# Nanobody variants against L-rhamnose mutarotase

The starting design is a 122-residue nanobody (VHH) set against a largely helical surface of L-rhamnose mutarotase from Bacteroidota.

Target sequence: MKRFCLTLDLKNDPELIKTYEHYHSRQAIWPEVIEGIKACGIYSMDIYRADTRLAMILEAQDDFELDAGFAKMSELPRQKEWAALMNRFQQKPPFAKPGEHWVPMQQIFELYGE

Starting nanobody: QVQLVESGGGSVQPGGSLRLSCVVSGYTDLFFYMGWFRQVPGKGLEWVSGINTVFGTTYYADSVKGRFTISQDNAKNTVYLQMNSLKPEDTAMYYCAAGVRRTRDPEKYEYWGKGTQVTVSS

The predicted pose of the binder on its target:
């Protein structure tokens, strides 16, 4: 099992932030988003927000790779539509490299190594 | 891609009623607010009413409160403006507009219909 932590920003607009969170609620999340995540070998995904900064923690199968896994997901039903919707709320952090959207974070501490 | 088409305009006498419709087609999930604007010849666009399409919250200009009601039917991708107790000063071209947030500033809306004429006269 692999664990990743990624970060992304939201546009600084309280109504857009509220709407973004609504679309991640149990009643508003698209079934295709859930199914797409599972189909790519992701076992869990949690998203946290502080102000305009998001943190995503995901756990995936041992052969999962971020770039290849997200590219595979993007070809599944309704994923391009979901990405277009998310783009209304999201923005790249200032440290994102060209081509990056969700930016992988470096792990700097682990209580129980291995 | 996104298109807004208004209908329901026409001529009525003072005190009459009309119901405007705005049918939205295309990627409707990209917009979270629908508004109605109106324009009298020789004047700028005036914000009339709006609805947050995600949460259903409605908003009205003071000049139309109590007389106009905005509503939505998500199954038909349609927003309505029920206009009651119409006055001659309500005569205008009415436009629906789509955007992401509540605002009275027409420049903040990304998509616009072509308008439907409402005329209130004897």

Numbering is sequential along each chain, not by an antibody scheme. All structures and binding effects here, however plausible, are computed rather than measured.

In the binder's CDR1, Leu30 and Phe32 lie against a patch formed by target Leu16, Thr19, Tyr23, Ala84, Leu85, Arg88 and Phe89. From CDR2, Val54 and Phe55 rest on the target's helix around Thr19 and His22. CDR3 adds salt bridges from Arg101 to target Asp13 and from Glu110 to target Arg88. This design is the first lead, and every change is made to the binder.

## Valine 54 to isoleucine

Predicted binding is reduced. Val54 sits against target Thr19 and His22, whereas the isoleucine variant has no reliable placement. The site may be too snug for one more carbon.

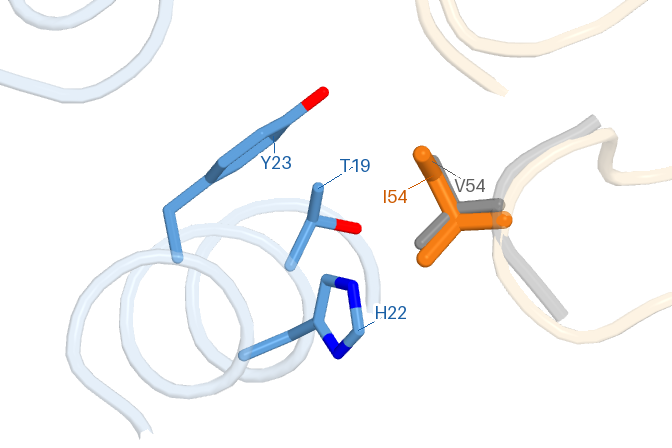
Valine 54 to isoleucine near target Thr19, His22 and Tyr23, with the old side chain gray, the new one orange and target residues blue. Each close-up shows one of several predicted models, with close polar atoms joined by dashes; the text follows the consensus of the predictions, so the two can differ.

## Arginine 102 to lysine

This change leaves predicted binding essentially unchanged. Arg102 only grazes target Glu15 and lysine makes no lasting contact, so little seems to be at stake. The starting design stays.

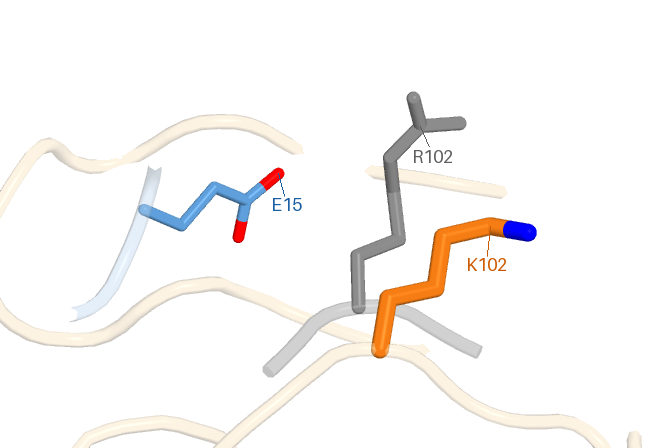
Arginine 102 to lysine beside target Glu15.

## Phenylalanine 55 to threonine

With threonine, predicted binding is weaker and the docking is uncertain. The phenylalanine ring covers target Lys18, Thr19 and His22, a stretch that a short, polar side chain probably cannot span.

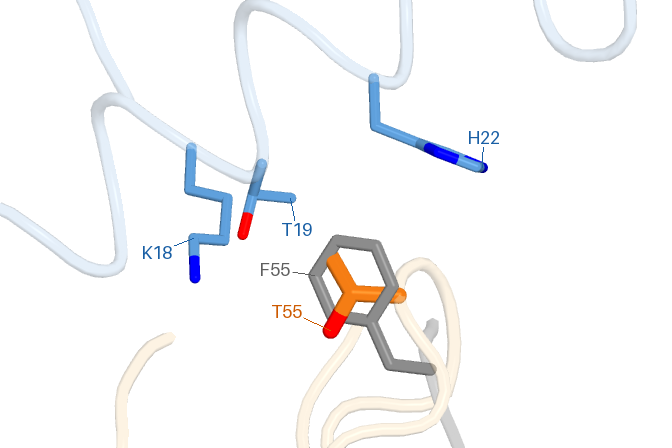
Phenylalanine 55 to threonine near target Lys18, Thr19 and His22.

## Valine 54 to phenylalanine, valine 100 to glutamine, arginine 101 to asparagine

Together these reduce predicted binding, and no dependable pose emerges. Position 54 grows bulkier, the CDR3 valine that brushes target Leu16 and Arg88 turns polar, and the charge paired with target Asp13 disappears. Crowding at 54 would fit the isoleucine result, but the effects cannot be separated.

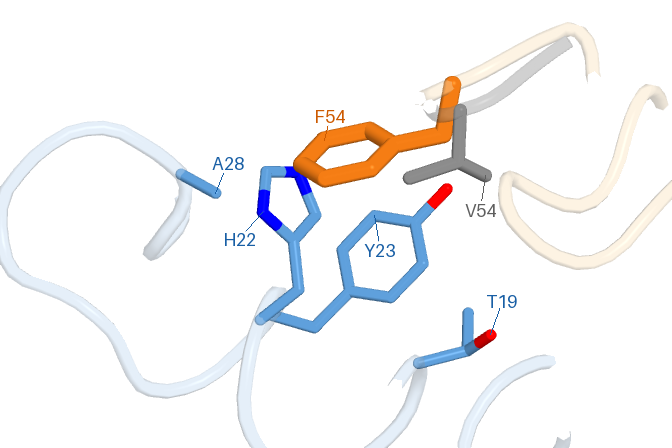
Valine 54 to phenylalanine, laid onto the earlier design's pose, with target Thr19, His22, Tyr23 and Ala28.

## Aspartate 29 to glutamate, phenylalanine 31 to leucine, phenylalanine 55 to leucine

Predicted binding is improved, and this variant becomes the current lead. Where Asp29 only skims the surface, the longer Glu29 lies against target Trp30 and forms a salt bridge with target Arg78. Leu31 brushes target Arg88, which Phe31 does not steadily reach, and Leu55 keeps the ring's three partners.

Elsewhere, binder Asn52 now meets target Glu15 and hydrogen-bonds to Thr19, binder Val54 adds target Tyr23, and binder Phe32 loses target Leu85. No single change can be credited.

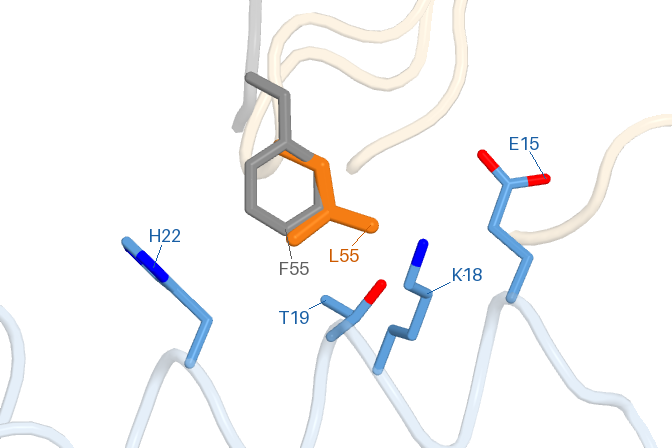
Phenylalanine 55 to leucine with target Glu15, Lys18, Thr19 and His22.

## Phenylalanine 32 to leucine, leucine 55 to alanine, glutamate 110 to tryptophan

This combination makes predicted binding much weaker, with no trustworthy pose. It shrinks the side chain that covers target Leu16, Thr19, Arg88 and Phe89, trims the one on Lys18, Thr19 and His22, and removes the acid paired with Arg88. Any of these could contribute.

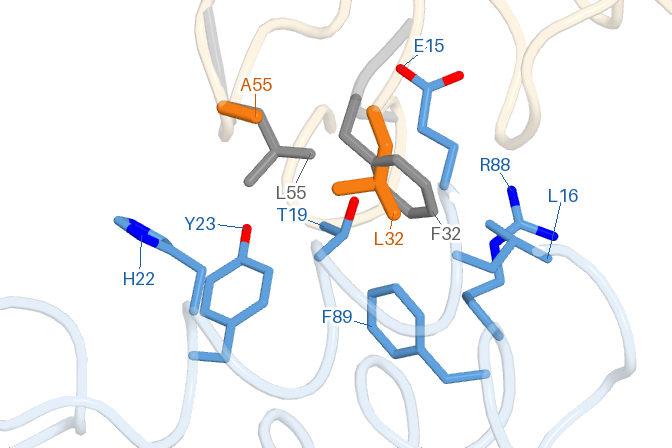
Phenylalanine 32 to leucine and leucine 55 to alanine, laid onto the earlier design's pose, with target Glu15, Leu16, Thr19, His22, Tyr23, Arg88 and Phe89.

## Glutamate 110 to tryptophan

Made alone, this change still greatly reduces predicted binding and leaves the placement uncertain. A large, neutral ring cannot replace the salt bridge to target Arg88. It could account for the previous result, though that does not clear the other two changes.

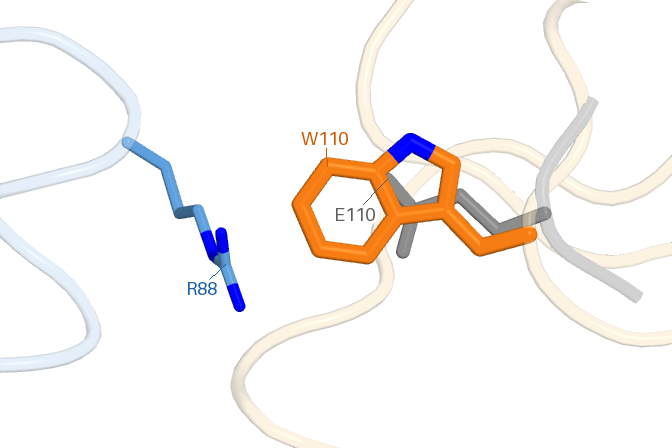
Glutamate 110 to tryptophan beside target Arg88.

## Leucine 30 to tyrosine, valine 54 to proline, leucine 55 to isoleucine

Predicted binding is far weaker, and the complex cannot be modelled with confidence. In the current lead, Leu30 rests on target Ala84 and Leu85, and its backbone hydrogen-bonds to Arg88. Tyrosine may be too large there, while proline and a β-branched isoleucine could reshape CDR2. The cause is unresolved.

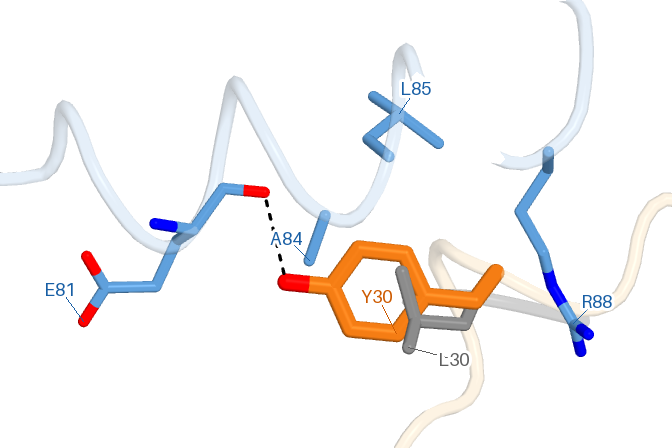
Leucine 30 to tyrosine near target Glu81, Ala84, Leu85 and Arg88.

## Phenylalanine 32 to aspartate

Aspartate sharply reduces predicted binding and gives no settled pose. Phe32 links two target helices through Leu16 and Thr19 on one side and Arg88 and Phe89 on the other. A small charged group probably suits this largely nonpolar patch poorly, despite the nearby arginine.

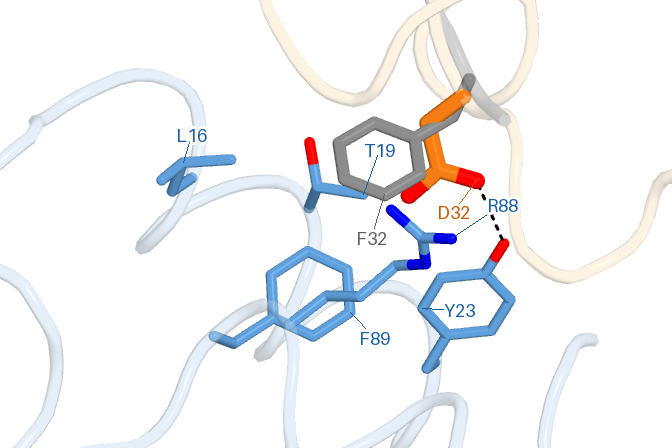
Phenylalanine 32 to aspartate among target Leu16, Thr19, Tyr23, Arg88 and Phe89.

## Asparagine 52 to phenylalanine

Here predicted binding is much weaker, and the docking is unreliable. Asn52 hydrogen-bonds to target Glu15 and Thr19. A phenyl ring can make neither bond and likely needs more room.

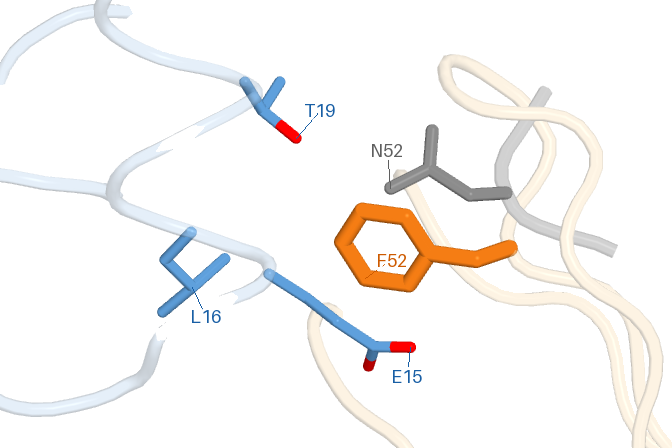
Asparagine 52 to phenylalanine near target Glu15, Leu16 and Thr19.

## Glutamate 29 to phenylalanine

Predicted binding is stronger, making this the current lead. The salt bridge to target Arg78 goes, but Phe29 keeps the contact with target Trp30 and also lies against Glu81. Burying a ring beside the tryptophan appears to be worth more than the ion pair.

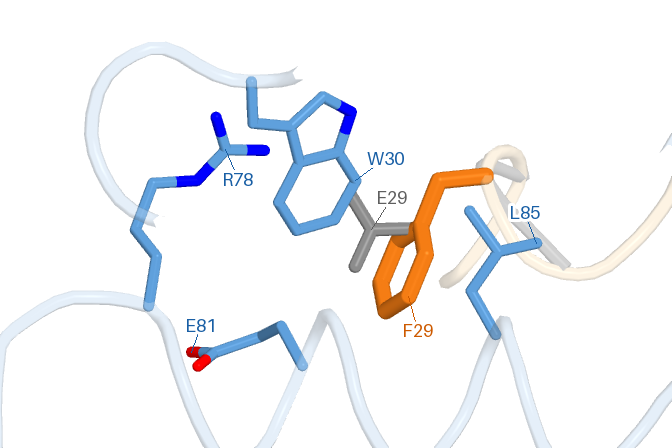
Glutamate 29 to phenylalanine with target Trp30, Arg78, Glu81 and Leu85.

## Glutamate 110 to histidine

Histidine reduces predicted binding. The salt bridge to target Arg88 gives way to a glancing contact. Both replacements tried here lack a negative charge, which suggests that the charge matters.

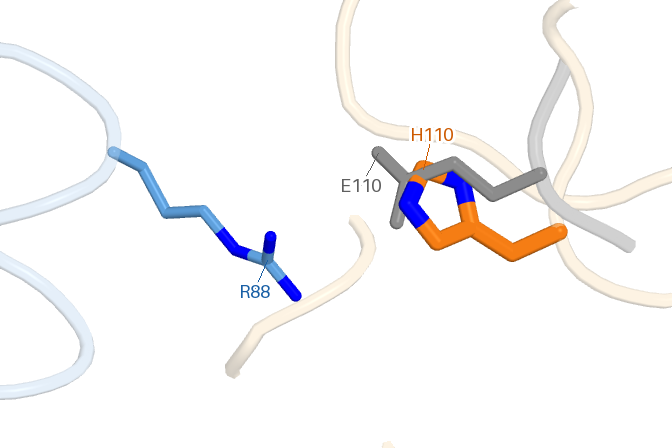
Glutamate 110 to histidine beside target Arg88.

## Tyrosine 59 to asparagine

Predicted binding is about unchanged, so Tyr59 stays. The tyrosine lies against target Glu15 and hydrogen-bonds to it, while asparagine makes no consistent contact. Binder Thr57 picks up a hydrogen bond to Glu15 and binder Arg101 settles on target Leu16, perhaps making up the loss.

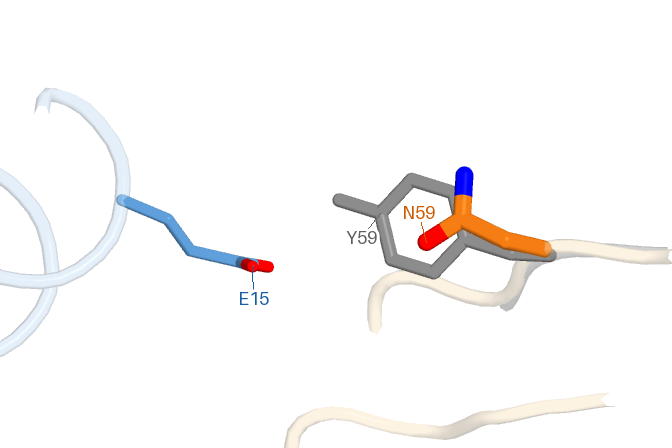
Tyrosine 59 to asparagine beside target Glu15.

## Valine 54 to leucine

Leucine leaves predicted binding far weaker, without a dependable pose. Val54 nestles against target Thr19, His22 and Tyr23. As with isoleucine, a modestly larger hydrophobic side chain does not seem to fit.

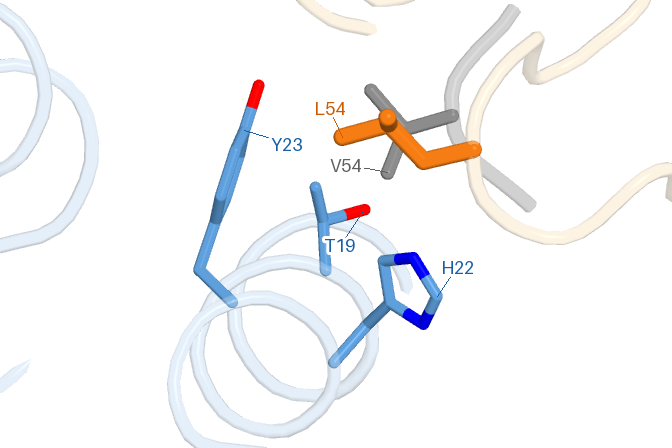
Valine 54 to leucine near target Thr19, His22 and Tyr23.

## Arginine 101 to tyrosine

This change improves predicted binding and gives a new current lead. By now Arg101 has lost its original salt bridge and only brushes target Asp13 and Leu16. Tyr101 rests properly on Leu16, a natural nonpolar partner for a ring. Neighbouring binder Arg102 also gains a salt bridge with target Glu15, so part of the benefit may be indirect.

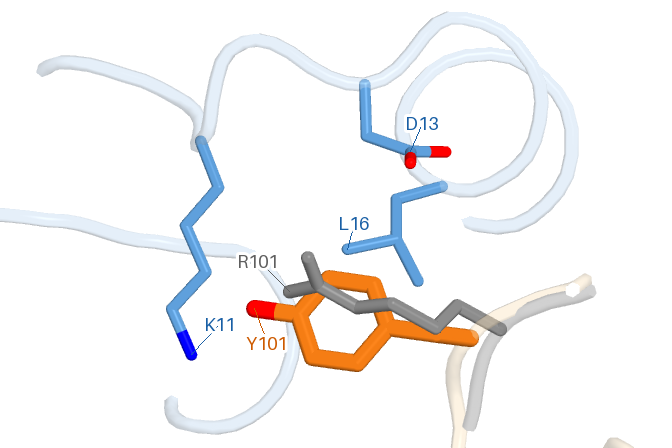
Arginine 101 to tyrosine near target Lys11, Asp13 and Leu16.

## Leucine 30 to alanine

Predicted binding is reduced. Alanine keeps the backbone hydrogen bond to target Arg88 and the contact with Leu85, but no longer reaches Ala84. Leucine's extra nonpolar surface appears to count.

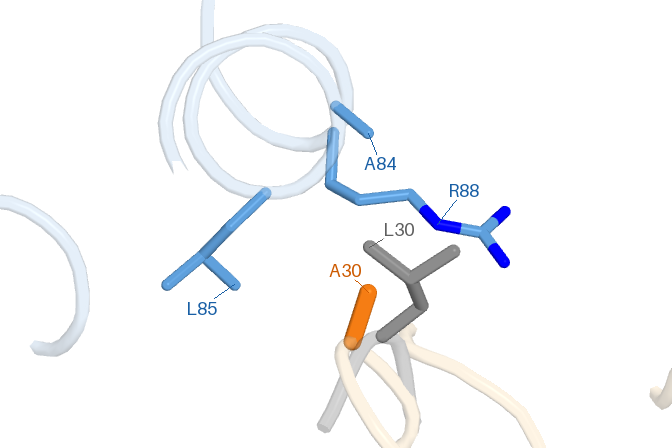
Leucine 30 to alanine with target Ala84, Leu85 and Arg88.

## Asparagine 52 to aspartate

With aspartate, predicted binding is greatly reduced and the pose is uncertain. The size is nearly the same, but a hydrogen-bond donor becomes a negative charge next to target Glu15. Like phenylalanine, it probably cannot reproduce the amide's bonds to Glu15 and Thr19.

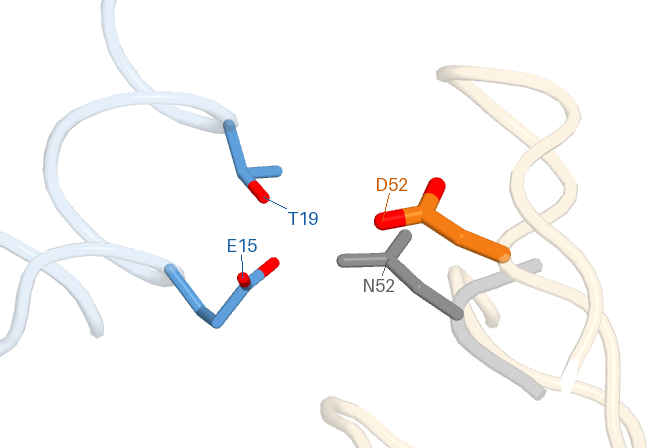
Asparagine 52 to aspartate near target Glu15 and Thr19.

## Leucine 30 to glycine, tyrosine 33 to tryptophan, tyrosine 101 to methionine

These changes make predicted binding much weaker. Gly30 only skims target Leu85 and Arg88, without the backbone hydrogen bond. Trp33 grazes target Glu15 just as tyrosine does, Met101 loses the hold on target Leu16, and binder Phe32 slips off target Arg88. The loss at 30 echoes the alanine variant, though its share is unknown.

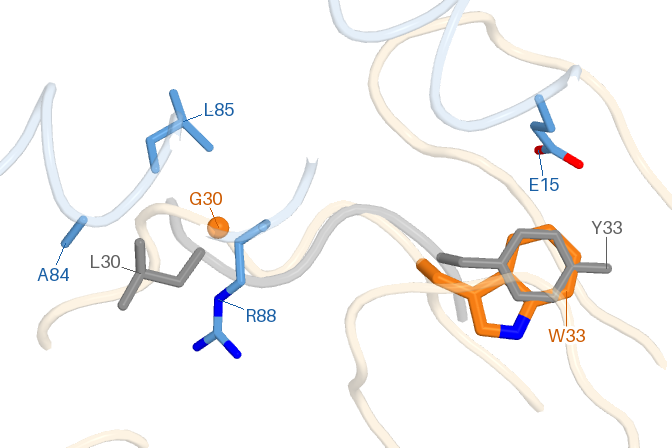
Leucine 30 to glycine and tyrosine 33 to tryptophan with target Glu15, Ala84, Leu85 and Arg88.

## The resulting design

The best design is the arginine 101 to tyrosine variant, which carries Phe29, Leu31, Leu55 and Tyr101. Its predicted binding is far stronger than the start's, and its interface is modelled with moderate confidence.

Final nanobody: QVQLVESGGGSVQPGGSLRLSCVVSGYTFLLFYMGWFRQVPGKGLEWVSGINTVLGTTYYADSVKGRFTISQDNAKNTVYLQMNSLKPEDTAMYYCAAGVYRTRDPEKYEYWGKGTQVTVSS

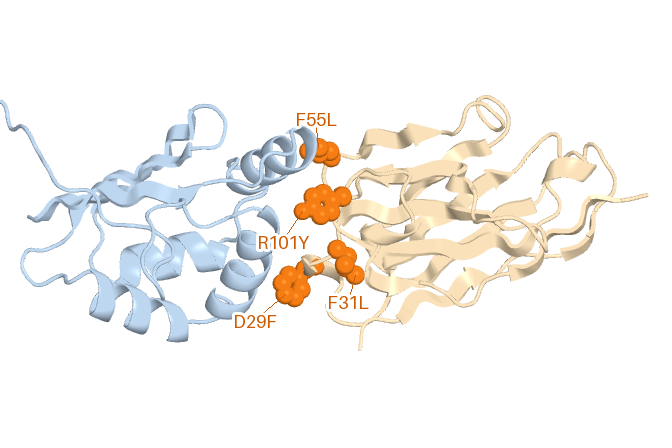
The whole final complex, with the target pale blue, the binder pale orange and side chains that differ from the start as orange spheres.

## What this target wants from a binder

The predictions favor broad nonpolar cover from CDR1: phenylalanine at 29 on target Trp30, Glu81 and Leu85, leucine at 30 on Ala84 and Leu85, and phenylalanine at 32 across Leu16, Thr19, Arg88 and Phe89. Along the target helix bearing His22, they favor a compact valine at binder 54 and a longer hydrophobic residue, leucine or phenylalanine, at 55. Tyrosine at binder 101 suits target Leu16.

The favored polar anchors are the neutral amide of binder Asn52, facing target Glu15 and Thr19, and the acid of binder Glu110, facing target Arg88. Binder Tyr59 and Arg102 also engage Glu15, although both tolerate a replacement in earlier leads.

The predictions argue against enlarging binder position 54, shrinking 30, placing threonine at 55 or an acid at 32 or 52, putting a bulky ring at 52, and removing the negative charge at 110.